# A nanobody against a greasy, charged face of an MO25-like protein

How do you cover an oily patch when charged groups crowd its edges? That is the problem posed by this site on the MO25-like protein At5g47540, from Pentapetalae. Burying hydrocarbon is usually favorable, but a polar group stripped of water needs a new partner.

Target sequence, possibly a single domain: MLLDRSNSAVMTRYVSSRDNLMILMNLLRESSKSIQIEAFHVFKLFAANQHKPLDIVSILVANRSKLLRLFADFKLDKEDEQFEADKAQVVREIATLEPKEGP

Starting nanobody: QVQLQESGGGLVQAGGSLRLSCAASGSISSSNFLGWYRQAPGKQRELVAAILSYGITLYANSVKGRFTISRDNAANTVYLQMNSLKPEDTAVYYCNVREIGPGGELPAYWGQGTQVTVSS

This is the structural model for those sequences.
């Protein structure tokens, strides 16, 4: 994936974009499990960003309940301890995210 | 608003290749999502390949390593190079472009589809 190789600058620009987050949240609802898994691995970069812009935080908070339900239902056909650990980390980040005041 | 026209489908023997094209009536350079979906008879339409911002690509496992999505912004065209085709790749293939509207809506633009048939 390009983000891993082009690292911090490209990753930061990508995960700071409201539009990209909206696309990823839509892709997490795709019918194909393999697409959902790929979308999840991109989405977790948004969750892991320690310098989230206000609009990213606002969208994540506004959709907190939907996201947590989606992840509770998101299961792989075979056991994958790393996937479950990543999912748990994302869930913790989303569940504890603090609302922010907009401009 | 954006109109999409797929081409490049046809009949090909298993193991063969096809390149699908999707010509857009407007600029696709600012799109956050360009995708190829397919729908086989009796099945739900499924996303097989997508380009996101900054060249991030996503592929369904069933096509990974065999299909490559690409774009030519100057030509306003999205491509799907399909190699090592299998009979299970038989479907109508649709191009899809998504944009984020000012109010956060996510309008999707679809082409008419192009038939790909892979004979054994």
């Amino acid at each position: 994936m390009l983000l891993d190789r082009s690292n911090s600058a490209v990753m930061t620009r990508y995960v700071s974009s409201r539009d990209n987050l909206m696309i990823l949240m839509n892709l997490l609802r795709e019918s194909s499990k393999s697409i959902q898994i790929e979308a999840f691995h991109v989405f977790k970069l948004f969750a892991a960003n320690q310098h989230k812009p206000l609009d990213i935080v606002s969208i994540l908070v506004a959709n907190r309940s939907k996201l947590l339900r989606l992840f509770a239902d998101f299961k792989l056909d075979k056991e994958d301890e790393q996937f479950e650990a990543d999912k748990a980390q994302v869930v913790r980040e989303i569940a504890t995210l603090e609302p922010k005041e907009g401009p | 608003q954006v109109q999409l026209q797929e081409s490049g489908g046809g009949l090909v023997q298993a193991g063969g290749s096809l390149r699908l094209s999707c010509a857009a009536s407007g600029s696709i350079s600012s799109s956050n999502f360009l995708g190829w979906y397919r729908q086989a008879p009796g099945k739900q339409r499924e996303l097989v390949a997508a380009i996101l911002s900054y060249g991030i690509t996503l592929y369904a496992n069933s096509v990974k390593g065999r299909f490559t999505i690409s774009r030519d912004n100057a030509a306003n065209t999205v491509y799907l190079q399909m190699n090592s085709l299998k009979p299970e790749d038989t479907a109508v293939y649709y191009c899809n472009v998504r944009e984020i509207g000012p109010g956060g809506e996510l309008p999707a633009y679809w082409g008419q589809g192009t038939q790909v048939t892979v004979s054994s």

Numbering runs sequentially along each chain, with no antibody scheme. Every structure and outcome here is computed, not measured.

The largely helical site offers target Val10, Tyr14, Ile23, Leu27 and Val42 as nonpolar surface, bordered by Arg13, Arg18, Asp19, Asn20 and Glu38. The binder approaches with its three loops, CDR1 to CDR3, and part of its framework. Each trial mutates the working design, meaning the best so far, and is compared with it.

## Where CDR1 and CDR2 meet the target

Trial 1: what does G55I do in CDR2?

Prediction: it weakens binding sharply. Binder Gly55 only grazes target Leu2. Isoleucine reaches target Val10 and Tyr14, but binder Tyr54 loses its hold on both, so the added bulk seems to displace a neighbor.

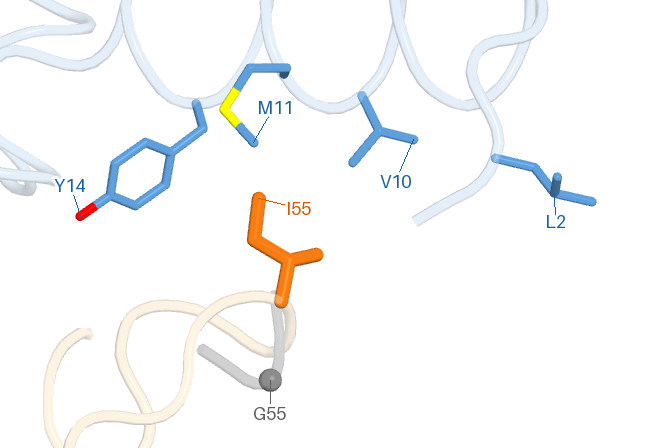
G55I near target Leu2, Val10 and Tyr14, with the old side chain gray, the new one orange and target residues blue. Here and below, any dashes link polar atoms that lie close in one sampled model; the text counts only contacts that most of the models share.

Trial 2: how does N32R fare in CDR1?

Prediction: it strengthens binding, and becomes the working design. Arginine keeps the asparagine's hydrogen bond to target Asn20 and trades contact with Ile23 for a salt bridge to Asp19. That charge pairing probably outweighs the framework's lost contacts with target Glu30.

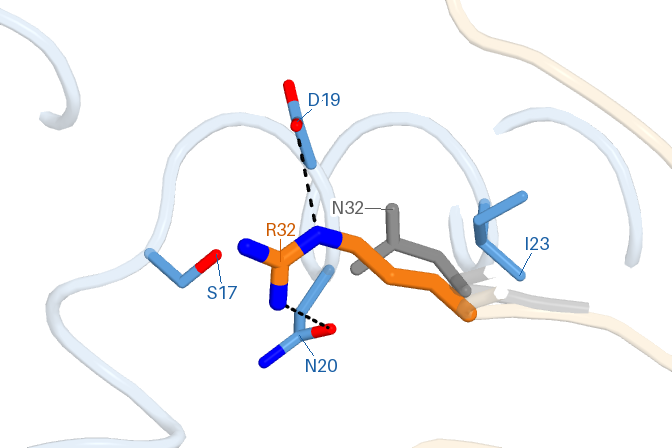
N32R beside target Ser17, Asp19, Asn20 and Ile23.

Trial 3: what comes of Y54F+G55D+L58I, all in CDR2?

Prediction: the variant badly underperforms in silico. Binder Phe54 still lies against target Val10 and Tyr14, adding Arg13, and Ile58 still meets target Glu38. But Asp55 finds no stable partner, and binder Tyr59 loses its backbone hydrogen bond to Glu38. With both replacements of Gly55 faring poorly, the loop may need glycine's flexibility.

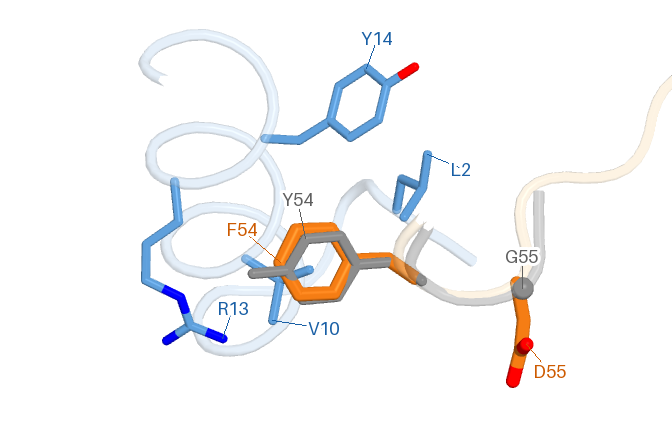
Y54F and G55D near target Leu2, Val10, Arg13 and Tyr14.

## CDR3 and the helix bearing target Asp19

Trial 4: what about Y54F+R98H+I100Y, spanning CDR2 and CDR3?

Prediction: binding is far less likely. The shorter His98 loses the arginine's hydrogen bond to target Asn26, while Tyr100 keeps target Asp19 but gives up Ile23. Phe54 sits as in the previous trial, and the binder's backbone bond to target Glu38 disappears again. No single mutation can be blamed.

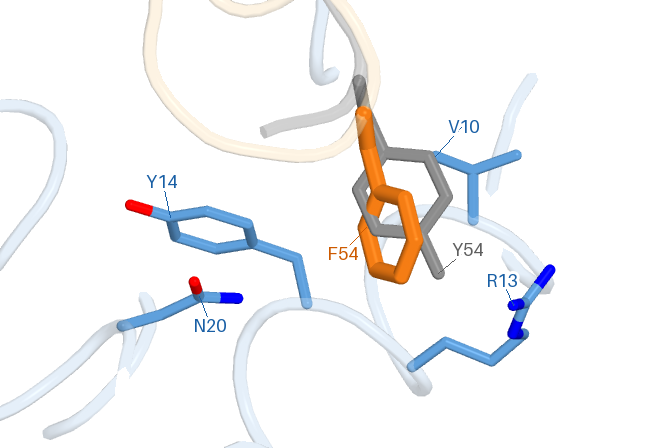
Y54F among target Val10, Arg13, Tyr14 and Asn20.

Trial 5: how does CDR3 take R98K+I100T+G103T?

Prediction: this set outperforms the working design in silico and replaces it. Thr100 keeps the isoleucine's contacts with target Asp19 and Ile23 and adds a hydrogen bond to Asp19, as suits a side chain with both a methyl and a hydroxyl. Lys98 exchanges the bond to target Asn26 for contact with Ile23. Thr103 brushes target Arg18, which gains a hydrogen bond to the backbone of binder Pro102. The credit is shared.

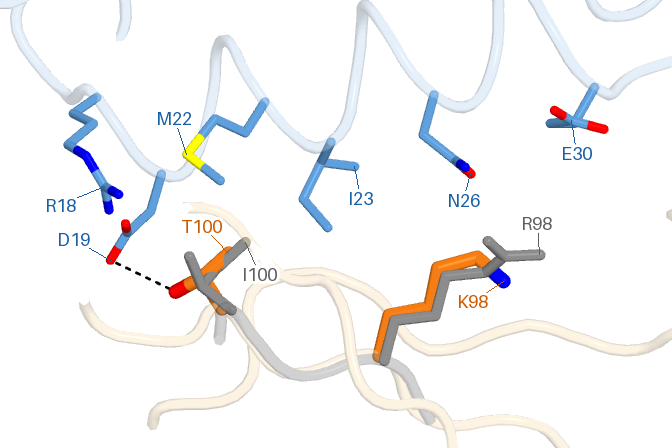
I100T and R98K with target Arg18, Asp19, Ile23 and Asn26.

## The CDR2 loop and its surroundings

Trial 6: what happens with R32G+S53R+Y54E, across CDR1 and CDR2?

Prediction: the combination is helpful, and all three mutations are carried forward. Glu54 retains the tyrosine's contacts with target Val10 and Tyr14, loses Leu2, and forms a salt bridge with Arg13. Arg53, like the serine before it, rests against target Tyr14 and hydrogen-bonds to Asn20. Gly32 surrenders the arginine's polar contacts, including the bridge to target Asp19, so the CDR2 changes plausibly compensate.

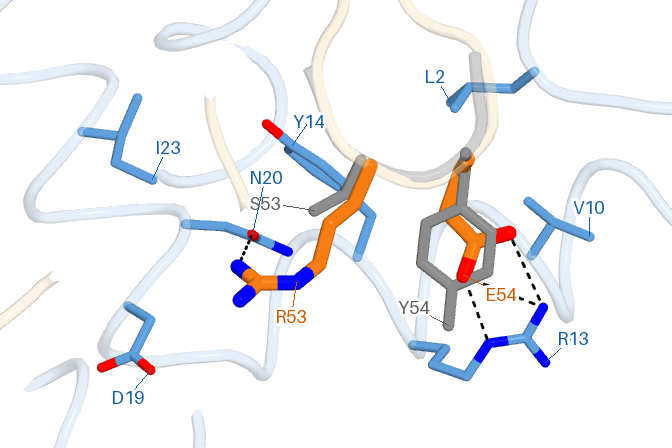
Y54E and S53R with target Val10, Arg13, Tyr14 and Asn20.

Trial 7: what is the effect of R53F+E54F+T100L?

Prediction: it is very harmful. The model cannot place the binder reliably, so the new contacts are unknown. These nonpolar side chains lack the groups that bonded to target Asn20, Arg13 and Asp19, respectively, which may explain the result.

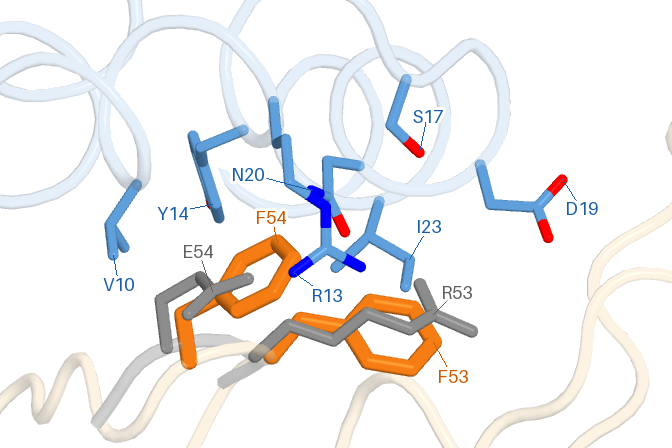
R53F and E54F near target Arg13, Tyr14 and Asn20.

Trial 8: where does L52Y+E54D+I56L leave CDR2?

Prediction: it is much less likely to bind, and no trustworthy arrangement emerges. Tyrosine might crowd the spot where binder Leu52 skims target Tyr14, Ile23, Leu24 and Leu27. Aspartate has less reach toward target Arg13, and leucine reshapes the side chain lying against target Tyr14 and Val42. Any of these could matter.

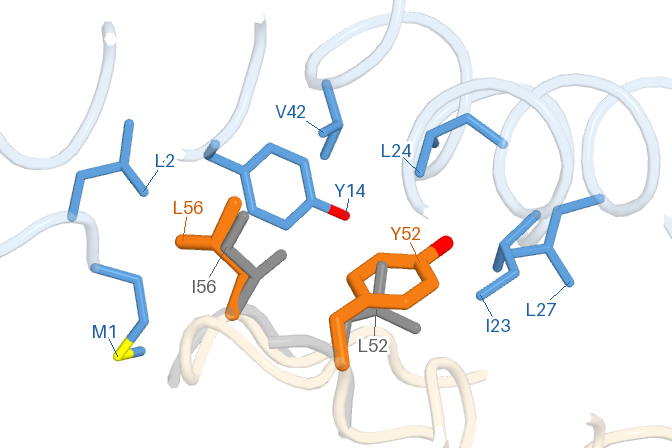
L52Y and I56L, laid onto the earlier design's pose, near target Tyr14, Ile23, Leu27 and Val42.

Trial 9: what does R53F do alone?

Prediction: binding weakens greatly. The ring contacts target Arg13 and Tyr14 but cannot replace arginine's hydrogen bond to Asn20. CDR3 also loses contacts with target Ile23 and Arg18. This isolated mutation suggests that binder position 53 needs a polar group, as both serine and arginine provide.

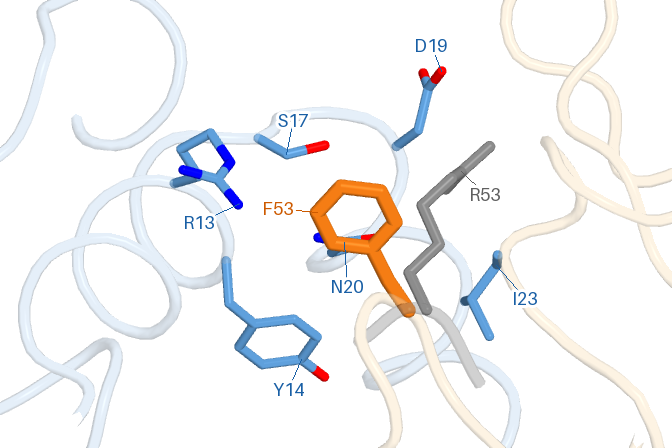
R53F beside target Arg13, Tyr14, Asp19 and Asn20.

Trial 10: how does R53Y+L58K+G101Q compare?

Prediction: it underperforms by a wide margin in silico. Previously, binder Arg53 bonded to target Asn20, Leu58 leaned on Glu38, and the Gly101 backbone bonded to Arg18. Tyrosine's rigid ring may be unable to aim its hydroxyl usefully, but the binder's placement is too uncertain to tell.

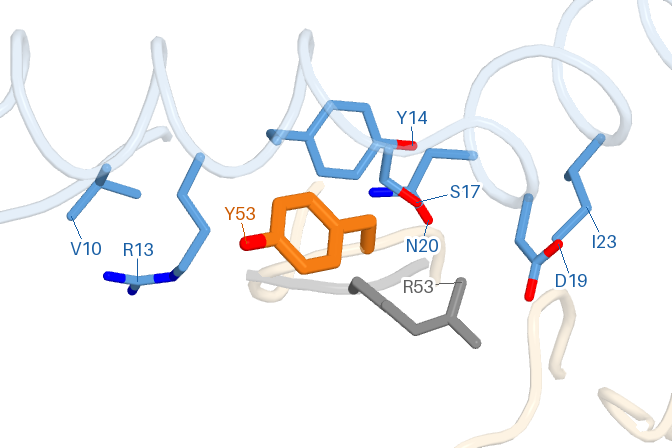
R53Y, laid onto the earlier design's pose, near target Tyr14, Asp19 and Asn20.

## CDR1 and the flanks of the site

Trial 11: what does G32V change in CDR1?

Prediction: it is harmless but no improvement, so Gly32 stays. Valine settles against target Asp19 and Ile23, where glycine only skimmed Ile23. Binder Arg53 swaps its hydrogen bond to target Asn20 for a salt bridge to Asp19, suggesting that either polar partner can serve.

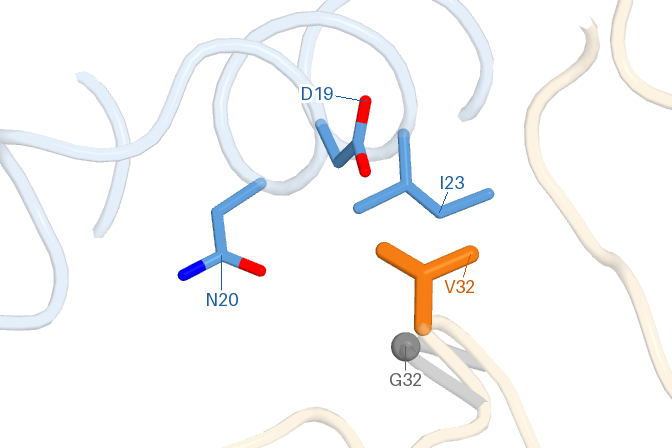
G32V next to target Asp19, Asn20 and Ile23.

Trial 12: what follows from G32S+F33L+T100E, in CDR1 and CDR3?

Prediction: binding is much weaker, with no dependable model of the complex. Leucine offers less surface than binder Phe33 laid against target Ile23 and Leu27. Glu100 would bring a negative charge toward target Asp19, threonine's hydrogen-bond partner. Both are likelier culprits than Ser32, since that position accepts varied side chains.

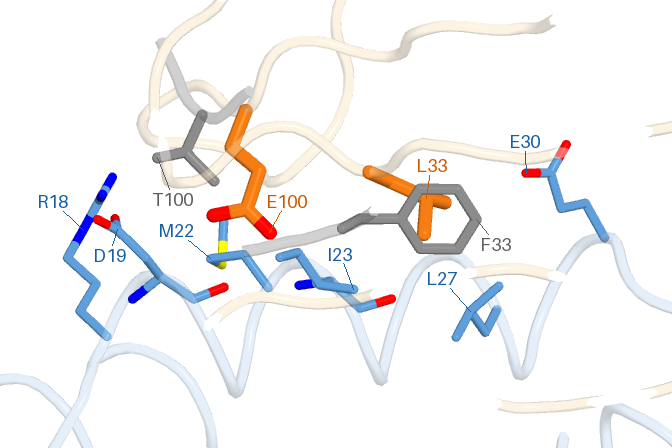
T100E and F33L near target Asp19, Ile23 and Leu27.

Trial 13: how does T57I+Y59R+K98R fare, in CDR2 and CDR3?

Prediction: the set underperforms in silico. Ile57 loses the threonine's faint contacts, and Arg59 only grazes target Ile35 and Glu38, without the former backbone bond. Arg98 gains a salt bridge to target Glu30, and binder Arg53 one to Asp19, but CDR3's backbone lets go of target Arg18. New salt bridges evidently do not guarantee a net gain.

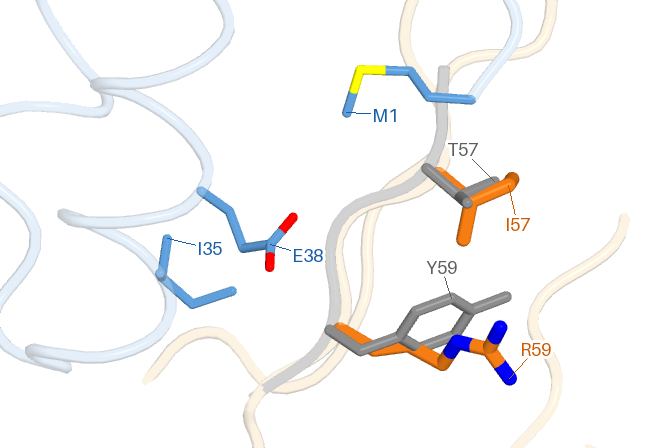
Y59R and T57I near target Met1, Ile35 and Glu38.

## The CDR2 base and CDR3 turn

Trial 14: what about I56R+G101K+G104N?

Prediction: these mutations are very harmful together. Arg56 keeps the isoleucine's contact with target Val42 but loses Tyr14, and the binder's bonds to target Arg13 and Glu38 vanish. Lys101 preserves the backbone bond to target Arg18, while Asn104, like glycine, touches only lightly. The damage centers on CDR2, hinting that charge is ill suited to binder position 56.

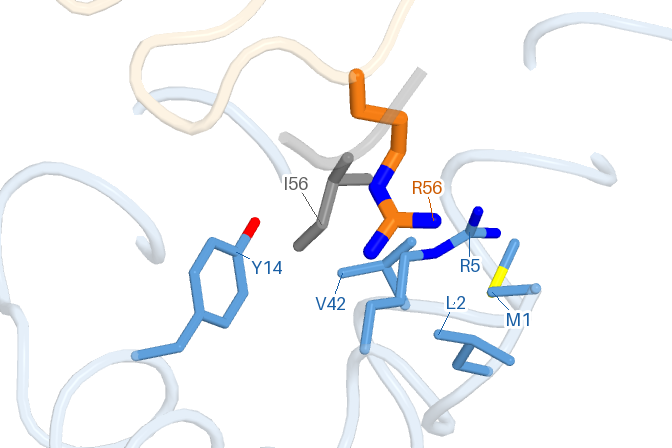
I56R near target Leu2, Arg5, Tyr14 and Val42.

Trial 15: what results from R53I+I56T+T100S?

Prediction: the variant is far less likely to bind. Ile53 cannot hydrogen-bond to target Asn20, Thr56 loses target Tyr14 and Val42, and Ser100 scarcely reaches target Asp19. The bonds to target Arg13 and Glu38 go too. Serine's showing suggests that a hydroxyl alone may not suffice at binder position 100, though nothing here isolates it.

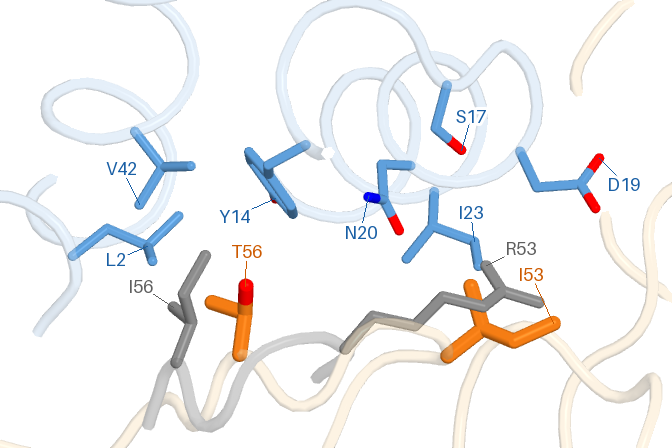
R53I and I56T with target Tyr14, Asp19, Asn20 and Val42.

Trial 16: how does L52F+T100M+G101K perform?

Prediction: it weakens binding substantially. Phe52 presses on target Tyr14, Asn20 and Ile23 more firmly than leucine, but binder Arg53 loses Tyr14 and Asn20, as though pushed aside. Binder Glu54 leaves target Arg13 and bonds to Asn20. Met100 touches target Asp19 and Met22 without threonine's hydrogen bond, and Lys101 loses the backbone link to target Arg18.

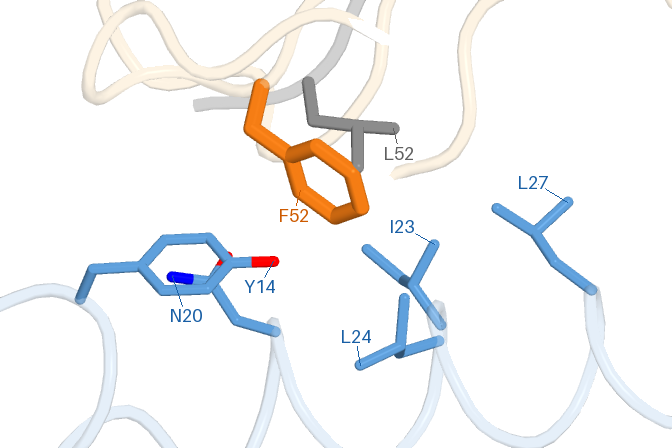
L52F among target Tyr14, Asn20, Ile23, Leu24 and Leu27.

Trial 17: what does I56T+T103S+G104A do?

Prediction: it underperforms heavily in silico, leaving the binder's position unresolved. The replaced Thr103 and Gly104 had only light contact around target Arg18, whereas Ile56 lay against target Tyr14 and Val42. A smaller, more polar residue there is the natural suspect, although alanine could also strain CDR3.

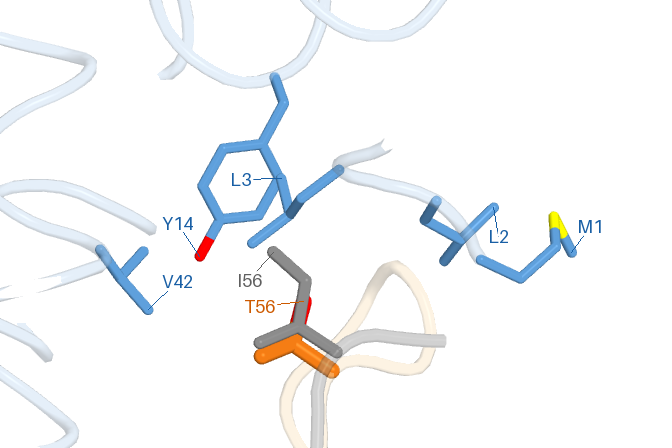
I56T near target Leu2, Tyr14 and Val42.

Trial 18: what is the effect of G101R in CDR3?

Prediction: binding is essentially unchanged, and Gly101 stays. Arginine just brushes target Met22, and glycine's backbone bond to target Arg18 is lost. That bond therefore seems dispensable, and positive charge here is unlikely to explain the Lys101 variants by itself.

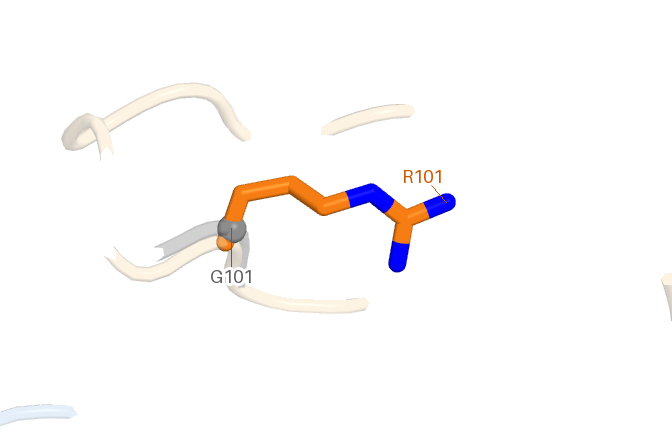
G101R, with no target residue close enough to be drawn.

## The whole interface

The best design is the one from trial 6, which differs from the start by N32G+S53R+Y54E+R98K+I100T+G103T. It far outperforms the starting nanobody in silico, and its interface is modelled with confidence.

Final nanobody: QVQLQESGGGLVQAGGSLRLSCAASGSISSSGFLGWYRQAPGKQRELVAAILREGITLYANSVKGRFTISRDNAANTVYLQMNSLKPEDTAVYYCNVKETGPTGELPAYWGQGTQVTVSS

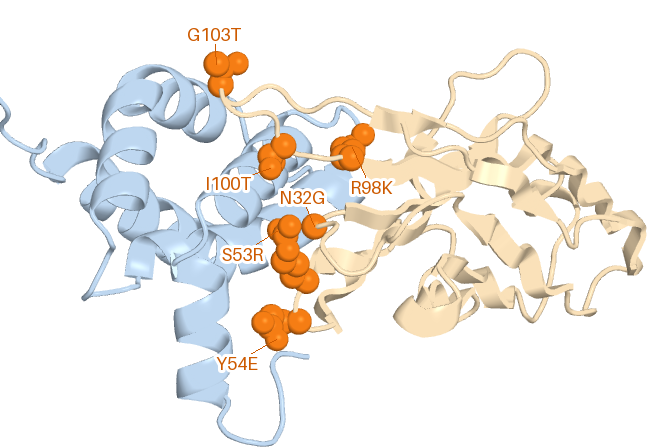
The final complex, with the target pale blue, the binder pale orange and side chains that differ from the start as orange spheres.

The predictions favor a binder that covers the oily surface while pairing with its polar border. Binder Phe33 lies over target Ile23 and Leu27, Leu106 meets Ile23 and Asn26, and Ile56 spans Tyr14 and Val42, all jobs for nonpolar side chains. Along one flank, binder Leu58, the Tyr59 backbone and Lys64 engage target Glu38, while Leu47 and Asn61 meet target Ile35 and Ser34.

At the border, the favored side chains combine hydrocarbon with a polar group: Arg53 for target Tyr14 and Asn20, Glu54 for Val10, Tyr14 and Arg13, and Thr100 for Ile23 and Asp19. Each arrived with other mutations, so its individual share is uncertain. Binder positions 32 and 101 allow some variation.

The clearest things to avoid, by the model, are a bulky replacement for Gly55 and a nonpolar ring at binder position 53. Combined mutations also caution against aromatics at 52, polar or charged residues at 56, and large or acidic replacements for Thr100.